Designing an antibody Fv against a SpoVG family protein

The target is a member of the septation protein SpoVG family from Planctomycetota, or possibly one domain of it. The site spans strands, loops and helices, and mixes hydrophobic side chains with acidic and basic ones.

Target sequence: MIDLTDLRFTSAPPHLRASGLLGWVRFVTLDGLVIDGVGVRRTREGIFALSFPERTSRDGTRHAIVRPVDDRTRREIEDAVFDALDIDPEEVQP

Starting Fv: VH: EVQLVESGGGLVQPGGSLRLSCAASGYTFSNFALHWVRQAPGKGLEWIGGIYAGEGYTIFSPKFKGRFTISADTSKNTAYLQMNSLRAEDTAVYYCARLTLSNYLLYWGQGTLVTVSS VL: DIQMTQSPSSLSASVGDRVTITCRASSSSSSSSYHWYQQKPGKAPKLLIYSATRLGSGVPSRFSGSRSGTDFTLTISSLQPEDFATYYCQQYDLSSDLSTFGQGTKVEIK

Here is the predicted structure of the unmutated complex.
């Protein structure tokens, strides 16, 4: 899966944190790829989630730069990242 | 195991300066903010401010802005509280603590005593 | 400026008593989180409750937290000898990164 020994978090400024973007993580895969710019978000429902980096083409179409292959893989990456950041995934703020 | 160890406390005269250190271990230093909280003898907890070491971003309670400075050295996994123009009312135990992304202070040091007295 | 007004400032109780401590935030904020800490003499504070209602790791189930608007309550359902301590509430304002502690409540043996 992913190698979390090199996981690094960079906090977002306060106005972005207040809007739900807490910061970004960087980690290294077992095959040696650095995955950077993965957003750590709190959704409007108060749930923690990862936001994988995208590029917007000239016509406004969004393209993933990197993404989990399926929902199970997304949850596994999220569990590993949230554990490394001491995030309680069951936490929902009122 | 996450550990935070404060040091640098001691006796200082009014008007003097002192730098406290918070040595962190057991986690990736730049991933979490470190905050300073003080407690005067027989009194309650008072939040001073904090730092995200990787970005160098600092915040302060308005009460302390201008006299106190927070910094960090990521190569030493250490945060600092620089206190200037010290007064008798700055006498307190000074704690450092690590903030979680849900904004509570989970890991605390044991504190270092600063005494400001003639 | 956000103020956390904690009451009572002290109380006396017997082992087995139900104890309730309250904090009131001076203004409502949807971007704030609220926490409770326990502190024994000569020791650093220890997290009890985070995000108003969630029990910290290793904290006994006799501790609970609740919220109604700007009013926050810590309850100890059956006071134990090790619960004689001072309790603090805290607000963290996410929009400013400013934080404030309540004045504390000392729980003493009757």
């Amino acid at each position: 899966m992913i190698d979390l020994t090199d996981l690094r978090f960079t906090s977002a400024p306060p106005h972005l944190r207040a809007s739900g973007l807490l910061g970004w993580v960087r980690f290294v895969t077992l095959d040696g790829l650095v995955i950077d710019g993965v957003g750590v978000r709190r959704t409007r429902e108060g749930i923690f989630a990862l936001s994988f980096p995208e590029r917007t083409s000239r016509d406004g179409t969004r393209h993933a730069i990197v993404r989990p292959v399926d929902d199970r893989t997304r949850r596994e990456i999220e569990d590993a990242v949230f554990d490394a950041l001491d995030i309680d995934p069951e936490e929902v703020q009122p | 195991e996450v550990q935070l160890v404060e040091s640098g406390g001691g006796l200082v005269q009014p008007g003097g300066s002192l730098r406290l250190s918070c040595a962190a271990s057991g986690y990736t230093f730049s991933n979490f903010a470190l905050h300073w909280v003080r407690q005067a003898p027989g009194k309650g907890l008072e939040w001073i401010g904090g730092i995200y070491a990787g970005e160098g971003y600092t915040i302060f309670s308005p009460k302390f802005k201008g006299r106190f400075t927070i910094s960090a050295d990521t190569s030493k996994n250490t945060a600092y509280l620089q206190m200037n123009s010290l007064r008798a009312e700055d006498t307190a135990v000074y704690y450092c603590a690590r903030l979680t992304l849900s904004n509570y202070l989970l890991y605390w040091g044991q504190g270092t005593l600063v005494t400001v007295s003639s | 400026d956000i103020q956390m007004t904690q009451s009572p400032s002290s109380l006396s109780a017997s082992v087995g008593d139900r104890v309730t401590i309250t904090c009131r935030a001076s203004s409502s904020s949807s971007s704030s989180s609220y926490h409770w800490y326990q502190q024994k003499p000569g020791k650093a504070p220890k997290l009890l409750i985070y995000s108003a209602t969630r029990l910290g790791s290793g904290v006994p189930s006799r501790f609970s937290g609740s919220r109604s608007g700007t009013d926050f309550t810590l309850t100890i359902s059956s006071l134990q000898p090790e619960d004689f301590a001072t309790y603090y509430c805290q607000q963290y304002d996410l929009s400013s990164d400013l934080s404030t502690f309540g004045q504390g409540t000392k729980v003493e043996i009757k």

Numbering runs sequentially along each chain and follows no antibody scheme. Binder residues carry the prefix VH or VL, and residues without a prefix belong to the target. All structures and binding effects described here are predicted by computation, and none is measured. Each mutant is built on, and compared with, the best design so far, called the parent.

1. After VH T28L, does the Fv bind the target more or less avidly? Less avidly, the prediction suggests. This CDR-H1 position only grazes target L7, whether it holds threonine or leucine. The larger, greasier side chain finds no new packing, and the contacts do not explain the loss.

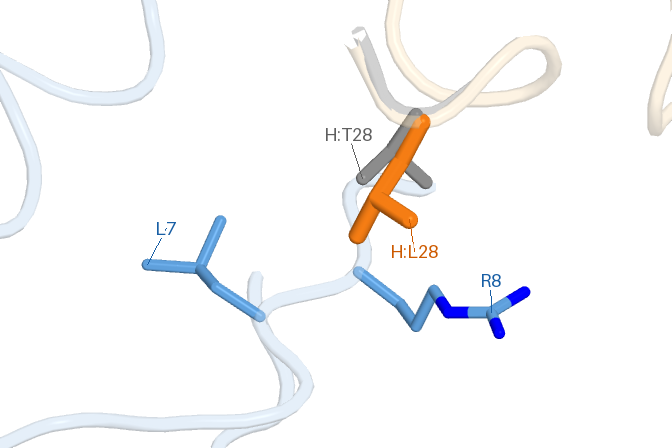
VH T28L near target L7 and R8, with the old side chain in gray, the new one in orange and target residues in blue. These views use one predicted model apiece and draw its polar contacts as dashes; the text follows the consensus of the predictions, so the two can differ.

2. What's the verdict on VH N31F with VH A33D, both in CDR-H1? Neutral, with predicted binding about the same. Phenylalanine keeps asparagine's packing against R8, F9 and L85 but cannot make its hydrogen bonds to the L7 and F9 backbone. VH position 33 has no stable contact before or after. Elsewhere the changes are mixed: VH L101 reaches F48, for example, while VH Y57 leaves P14.

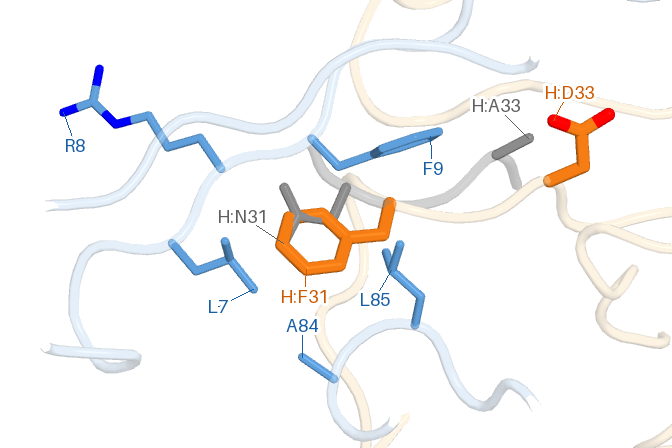
VH N31F and VH A33D, with target L7, R8, F9, A84 and L85.

3. Would the VH Y57F mutant be preferred over the parent? No, neither is predicted to bind better. Without its hydroxyl, this CDR-H2 ring no longer rests on P14, while VL S51 and VL R67 pick up packing on E91 and P94 respectively. The P14 contact may be worth little, or those gains may offset it.

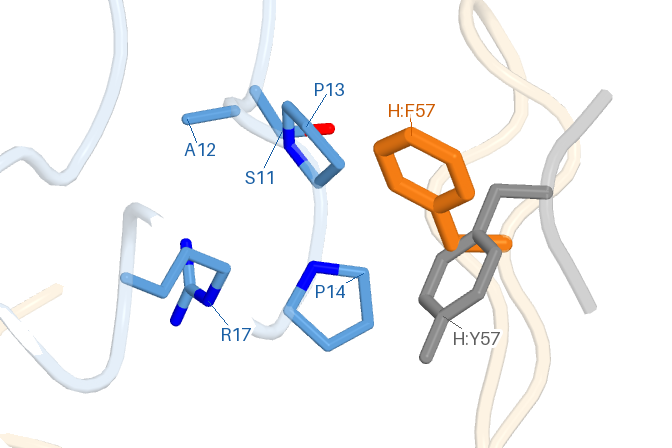
VH Y57F beside target S11, A12, P13, P14 and R17.

4. Is VH N31F alone worth pursuing? Yes, it is predicted to bind better, and it becomes the parent. The ring trades asparagine's backbone hydrogen bonds for packing that takes in L7 as well as R8, F9 and L85. VH Y52 also engages R17 and VH L101 reaches F48, although VL S51 and VL R54 lose contacts around E90 and E91. Covering this largely hydrophobic patch probably repays the lost bonds. The result also implies that VH A33D cancels the benefit in mutant 2.

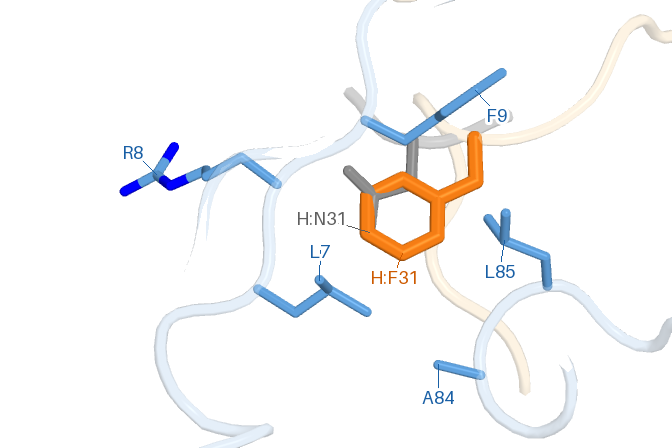
VH N31F with target L7, R8, F9, A84 and L85.

5. What would you expect from VH Y52F together with VL S95L? Expect roughly unchanged binding. In CDR-H2, phenylalanine stays against R17 but gives up the tyrosine's hydrogen bond to it and the packing on S11. In CDR-L3, leucine settles on A18, which serine only brushes. These changes may cancel, or each may matter little, and neither is kept.

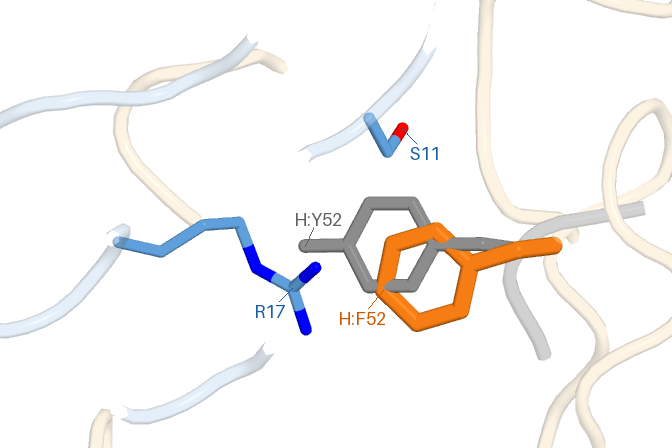
VH Y52F beside target S11 and R17.

6. After VH F31D and VH E55D, is binding more or less avid? Far less avid in the prediction, which finds no reliable placement for the Fv. In the parent, VH F31 covers the patch around F9 and L85, while VH E55 in CDR-H2 lies against T10 and S11 and hydrogen-bonds to the S11 backbone. A charge on that patch is probably costly, and the shorter acid may fall short of S11, but the two effects cannot be separated.

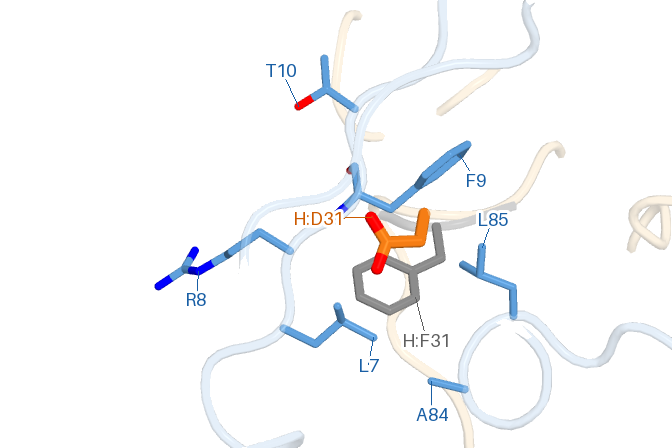
VH F31D, laid onto the parent's pose, with target L7, R8, F9, T10, A84 and L85.

7. What's the verdict on VH S102G with VL S30E? Unfavourable, with weaker predicted binding. Glycine in CDR-H3 removes serine's hydrogen bond to E91 and only skims R42, F48 and E91. In CDR-L1, glutamate forms a salt bridge with R44 where serine has no lasting contact. The lost bond or a looser CDR-H3 may outweigh that bridge, though either substitution could be responsible.

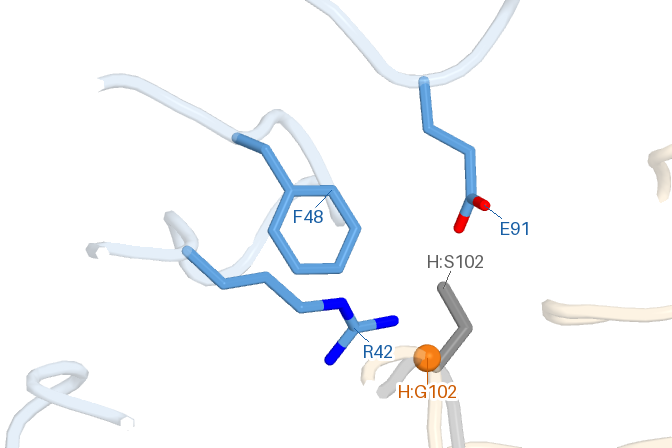
VH S102G near target R42, F48 and E91.

8. Would a mutant with VH F31Y and VH S102K be preferred over the parent? No, the parent is predicted to bind better. Tyrosine keeps the packing on R8, F9 and L85 and now meets L7 through a backbone hydrogen bond. Lysine lies against F48 and replaces serine's hydrogen bond to E91 with a salt bridge. However, VH L101 comes off I87 and VL Y50 off E91, so the new polar contacts may come at the price of neighbouring packing.

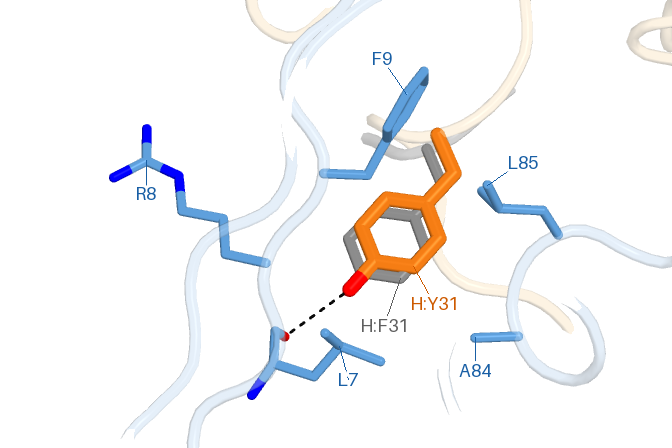
VH F31Y with target L7, R8, F9, A84 and L85.

9. Is VH T100N worth pursuing? Not for binding, which is computed to be about the same. Threonine at this CDR-H3 position makes no consistent contact, whereas asparagine hydrogen-bonds to the D86 backbone. VL Y50 adds packing on D88, and VL R54 bonds to the E90 backbone. Such bonds may gain little because they replace bonds to water.

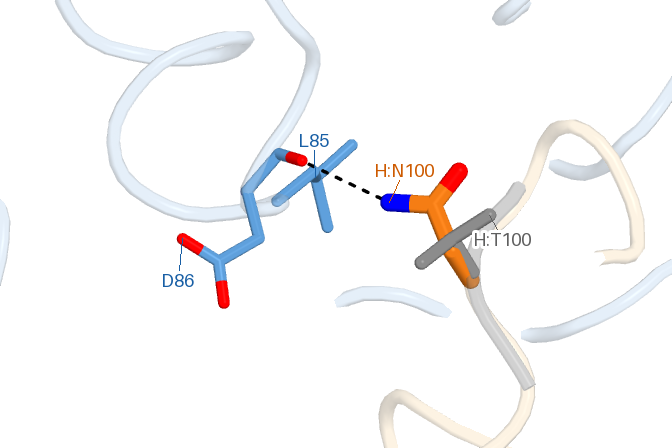
VH T100N beside target L85 and D86.

10. What would you expect if VH L101E were applied to the parent? Expect much weaker binding. The parent's CDR-H3 leucine nestles among F48, L85 and I87, and with glutamate no trustworthy bound arrangement emerges. The likely reason is that a carboxylate must shed its water to enter this hydrophobic cluster, whose side chains offer it nothing in return.

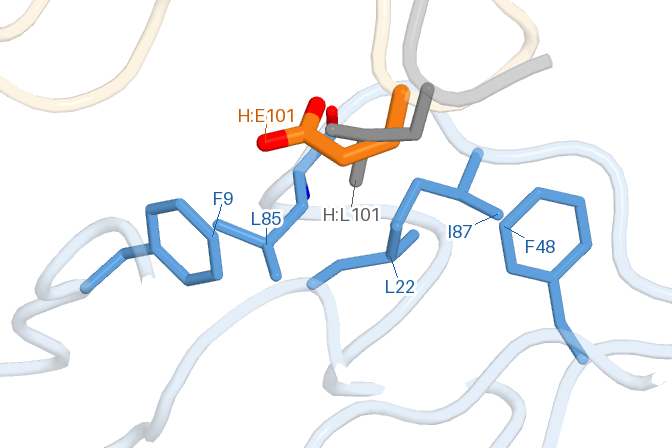
VH L101E with target F9, L22, F48, L85 and I87.

11. After VH Y52F alone, does the Fv bind more or less avidly? Apparently neither, as modelled binding looks unchanged. The ring still lies against S11 and R17, and only the hydrogen bond to R17 disappears. This suggests that the hydroxyl is dispensable. With nothing gained, the parent keeps its tyrosine.

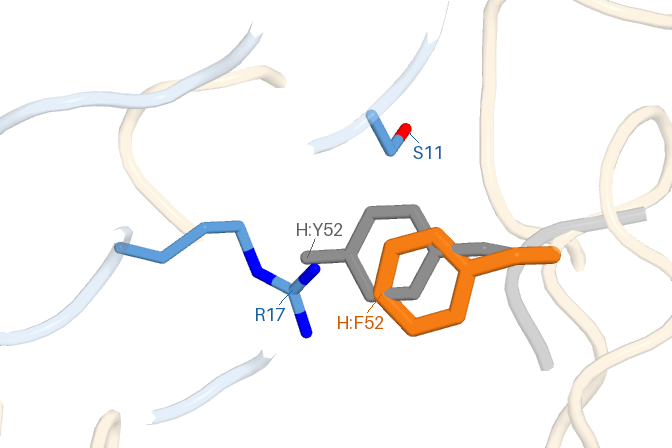
VH Y52F with target S11 and R17.

12. What's the verdict on VH G54Q with VL L94A? Favourable: predicted binding improves, and both join VH N31F in the new parent. Glutamine reaches from CDR-H2 to hydrogen-bond with the F9 backbone, where glycine has no stable contact. In CDR-L3, leucine's glancing contacts with A18 and R42 give way to alanine's equally light ones with P14 and A18. VL R54 also regains its hold on E90 and E91. The new bond to the target strand is a plausible contributor, but neither substitution is tested alone.

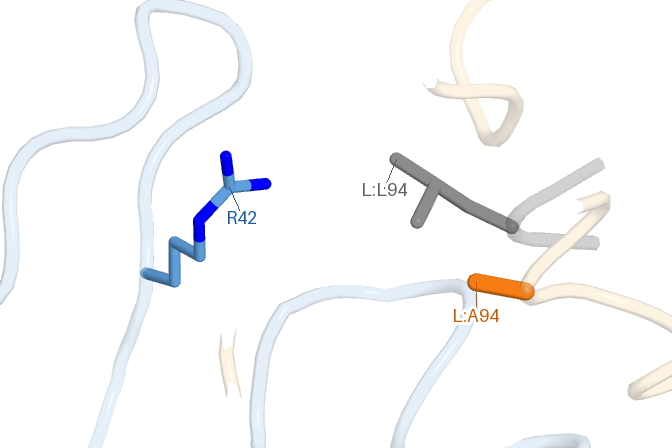
VL L94A near target R42.

13. Would VL S30Y be preferred over this parent? No, the two are predicted to bind about equally. Tyrosine leans on R44, which serine hardly reaches. Aromatic rings often pair well with arginine, but this extra contact from CDR-L1 appears to add little.

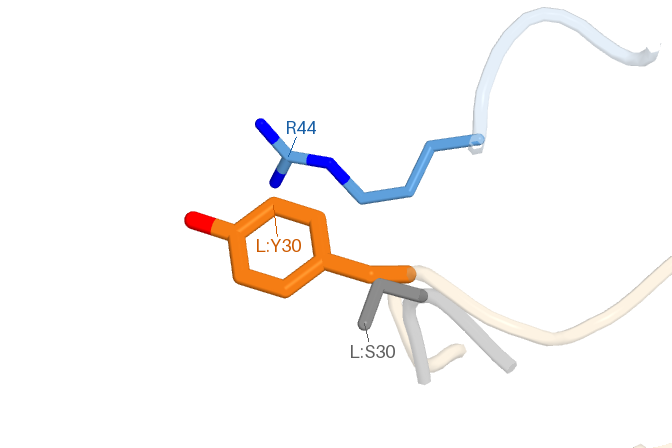
VL S30Y beside target R44.

14. Is VH Y52D worth pursuing? No, it is predicted to bind far worse. Tyrosine lies against S11 and R17, whereas aspartate just brushes S11 and makes no salt bridge with R17. VH Q54 gains a bond to the S11 backbone, but VH E55 loses its own, along with its T10 packing, and VH F31 slips off L7. Since phenylalanine is tolerated here, the ring seems to be what matters, perhaps also as a support for its neighbours.

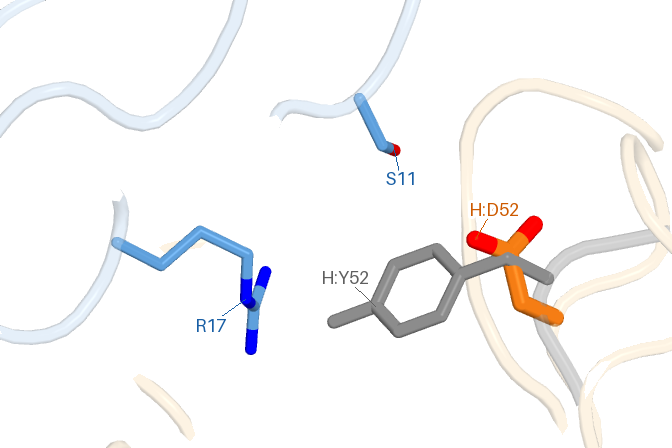
VH Y52D with target S11 and R17.

15. What would you expect from VH S102K combined with VL Y50R? Expect far weaker binding. Lysine exchanges serine's hydrogen bonds to R42 and E91 for a bond to the G46 backbone, packing on F48 and a salt bridge with E91. Arginine, at a framework position, also pairs with E91, but loses tyrosine's hydrogen bond to D88 and its packing on E91. VL R54 shifts into a salt bridge with E90. Crowding long cations around one glutamate may cost more than the bridges return, though each substitution's share is unknown.

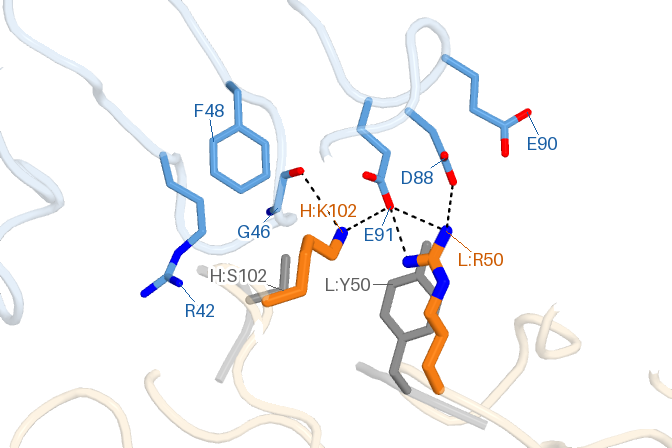
VH S102K and VL Y50R with target R42, G46, F48, D88, E90 and E91.

16. After VH Y57K and VL R54K, does the Fv bind more or less avidly? Less avidly, by the prediction. VH Y57 rests on A12 and P13 in this parent, and lysine instead puts a positive charge near R17. In CDR-L2, VL K54 bonds to the E45 backbone, abandoning arginine's contacts with E90 and E91. VH F31 and VH E55 lose contacts too. Both repulsion and lost packing could contribute.

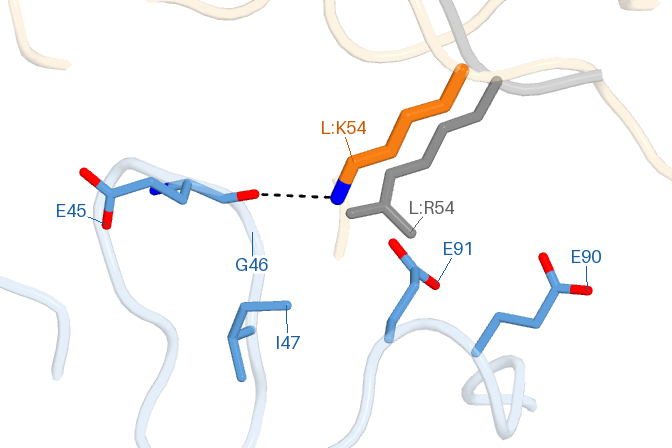
VL R54K with target E45, G46, I47, E90 and E91.

17. What's the verdict on VH F31L? Unfavourable, with much weaker predicted binding. Leucine touches the same L7, R8, F9 and L85, so its own contacts do not explain the drop. Nearby, VH Y52 leaves R17 and VH Q54 loses its bond to F9, while VH E55 swaps packing on S11 for a hydrogen bond. The broad, flat ring may seat the VH loops in a way that a branched side chain cannot.

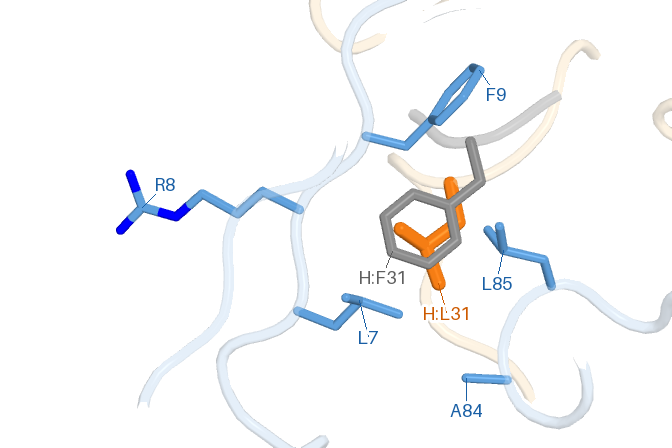
VH F31L with target L7, R8, F9, A84 and L85.

18. Would VH F31L paired with VL Y50M be preferred over the parent? No, the parent is predicted to bind far better. Leucine here holds F9 and L85 but not L7 or R8. Methionine cannot reproduce tyrosine's hydrogen bond to D88 and scarcely meets E91, and VH Y57 comes away from P13. Because VH F31L is so damaging alone, the cost of VL Y50M remains uncertain.

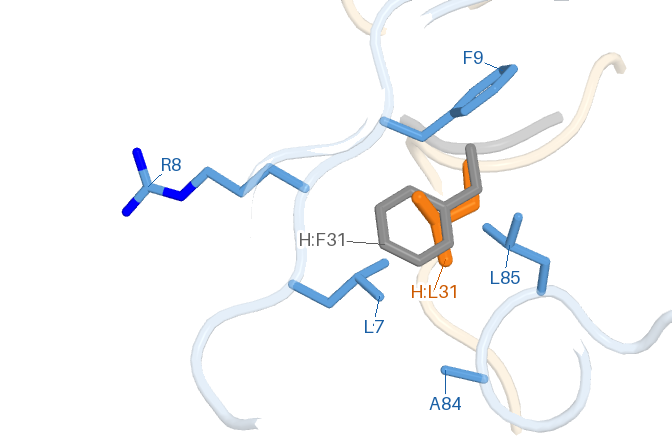
VH F31L in the double mutant, with target L7, R8, F9, A84 and L85.

The best design overall is mutant 12, which carries VH N31F, VH G54Q and VL L94A. It is predicted to bind far better than the starting Fv, and its interface is modelled with confidence.

Final Fv: VH: EVQLVESGGGLVQPGGSLRLSCAASGYTFSFFALHWVRQAPGKGLEWIGGIYAQEGYTIFSPKFKGRFTISADTSKNTAYLQMNSLRAEDTAVYYCARLTLSNYLLYWGQGTLVTVSS VL: DIQMTQSPSSLSASVGDRVTITCRASSSSSSSSYHWYQQKPGKAPKLLIYSATRLGSGVPSRFSGSRSGTDFTLTISSLQPEDFATYYCQQYDASSDLSTFGQGTKVEIK

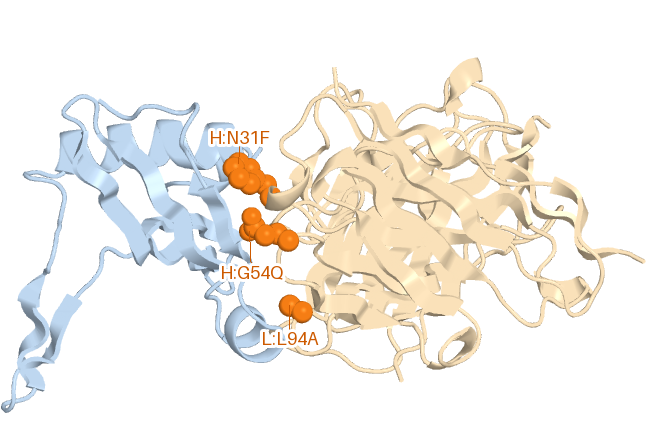
The whole final complex, with the target in pale blue, the binder in pale orange and the side chains that differ from the start as orange spheres.

What, then, does this target want from a binder? The predictions favour hydrophobic cover around F9 and L85, supplied by phenylalanine at VH 31 and by leucine at VH 101, which also reaches F48 and I87. They favour an aromatic ring at VH 52, either tyrosine or phenylalanine, against S11 and R17. Glutamine at VH 54, bonding to the target backbone alongside VH E55, is favoured together with alanine at VL 94.

Around this core, the best model keeps a small polar VH S102 bonded to R42 and E91, with VL Y50 and VL R54 along D88, E90 and E91. These positions are only ever changed in double mutants, so their individual needs are less certain. Salt bridges from VH R98 to D86 and from VL D97 to R17 are present but untested.

The predictions argue against acids in place of the core hydrophobic and aromatic residues, against leucine at VH 28 or VH 31 and, more tentatively, against aspartate at VH 33 or added positive charge near R17 or E91. Extra contacts with A18 or R44 bring no evident predicted gain, and a new salt bridge is no assurance of a better design.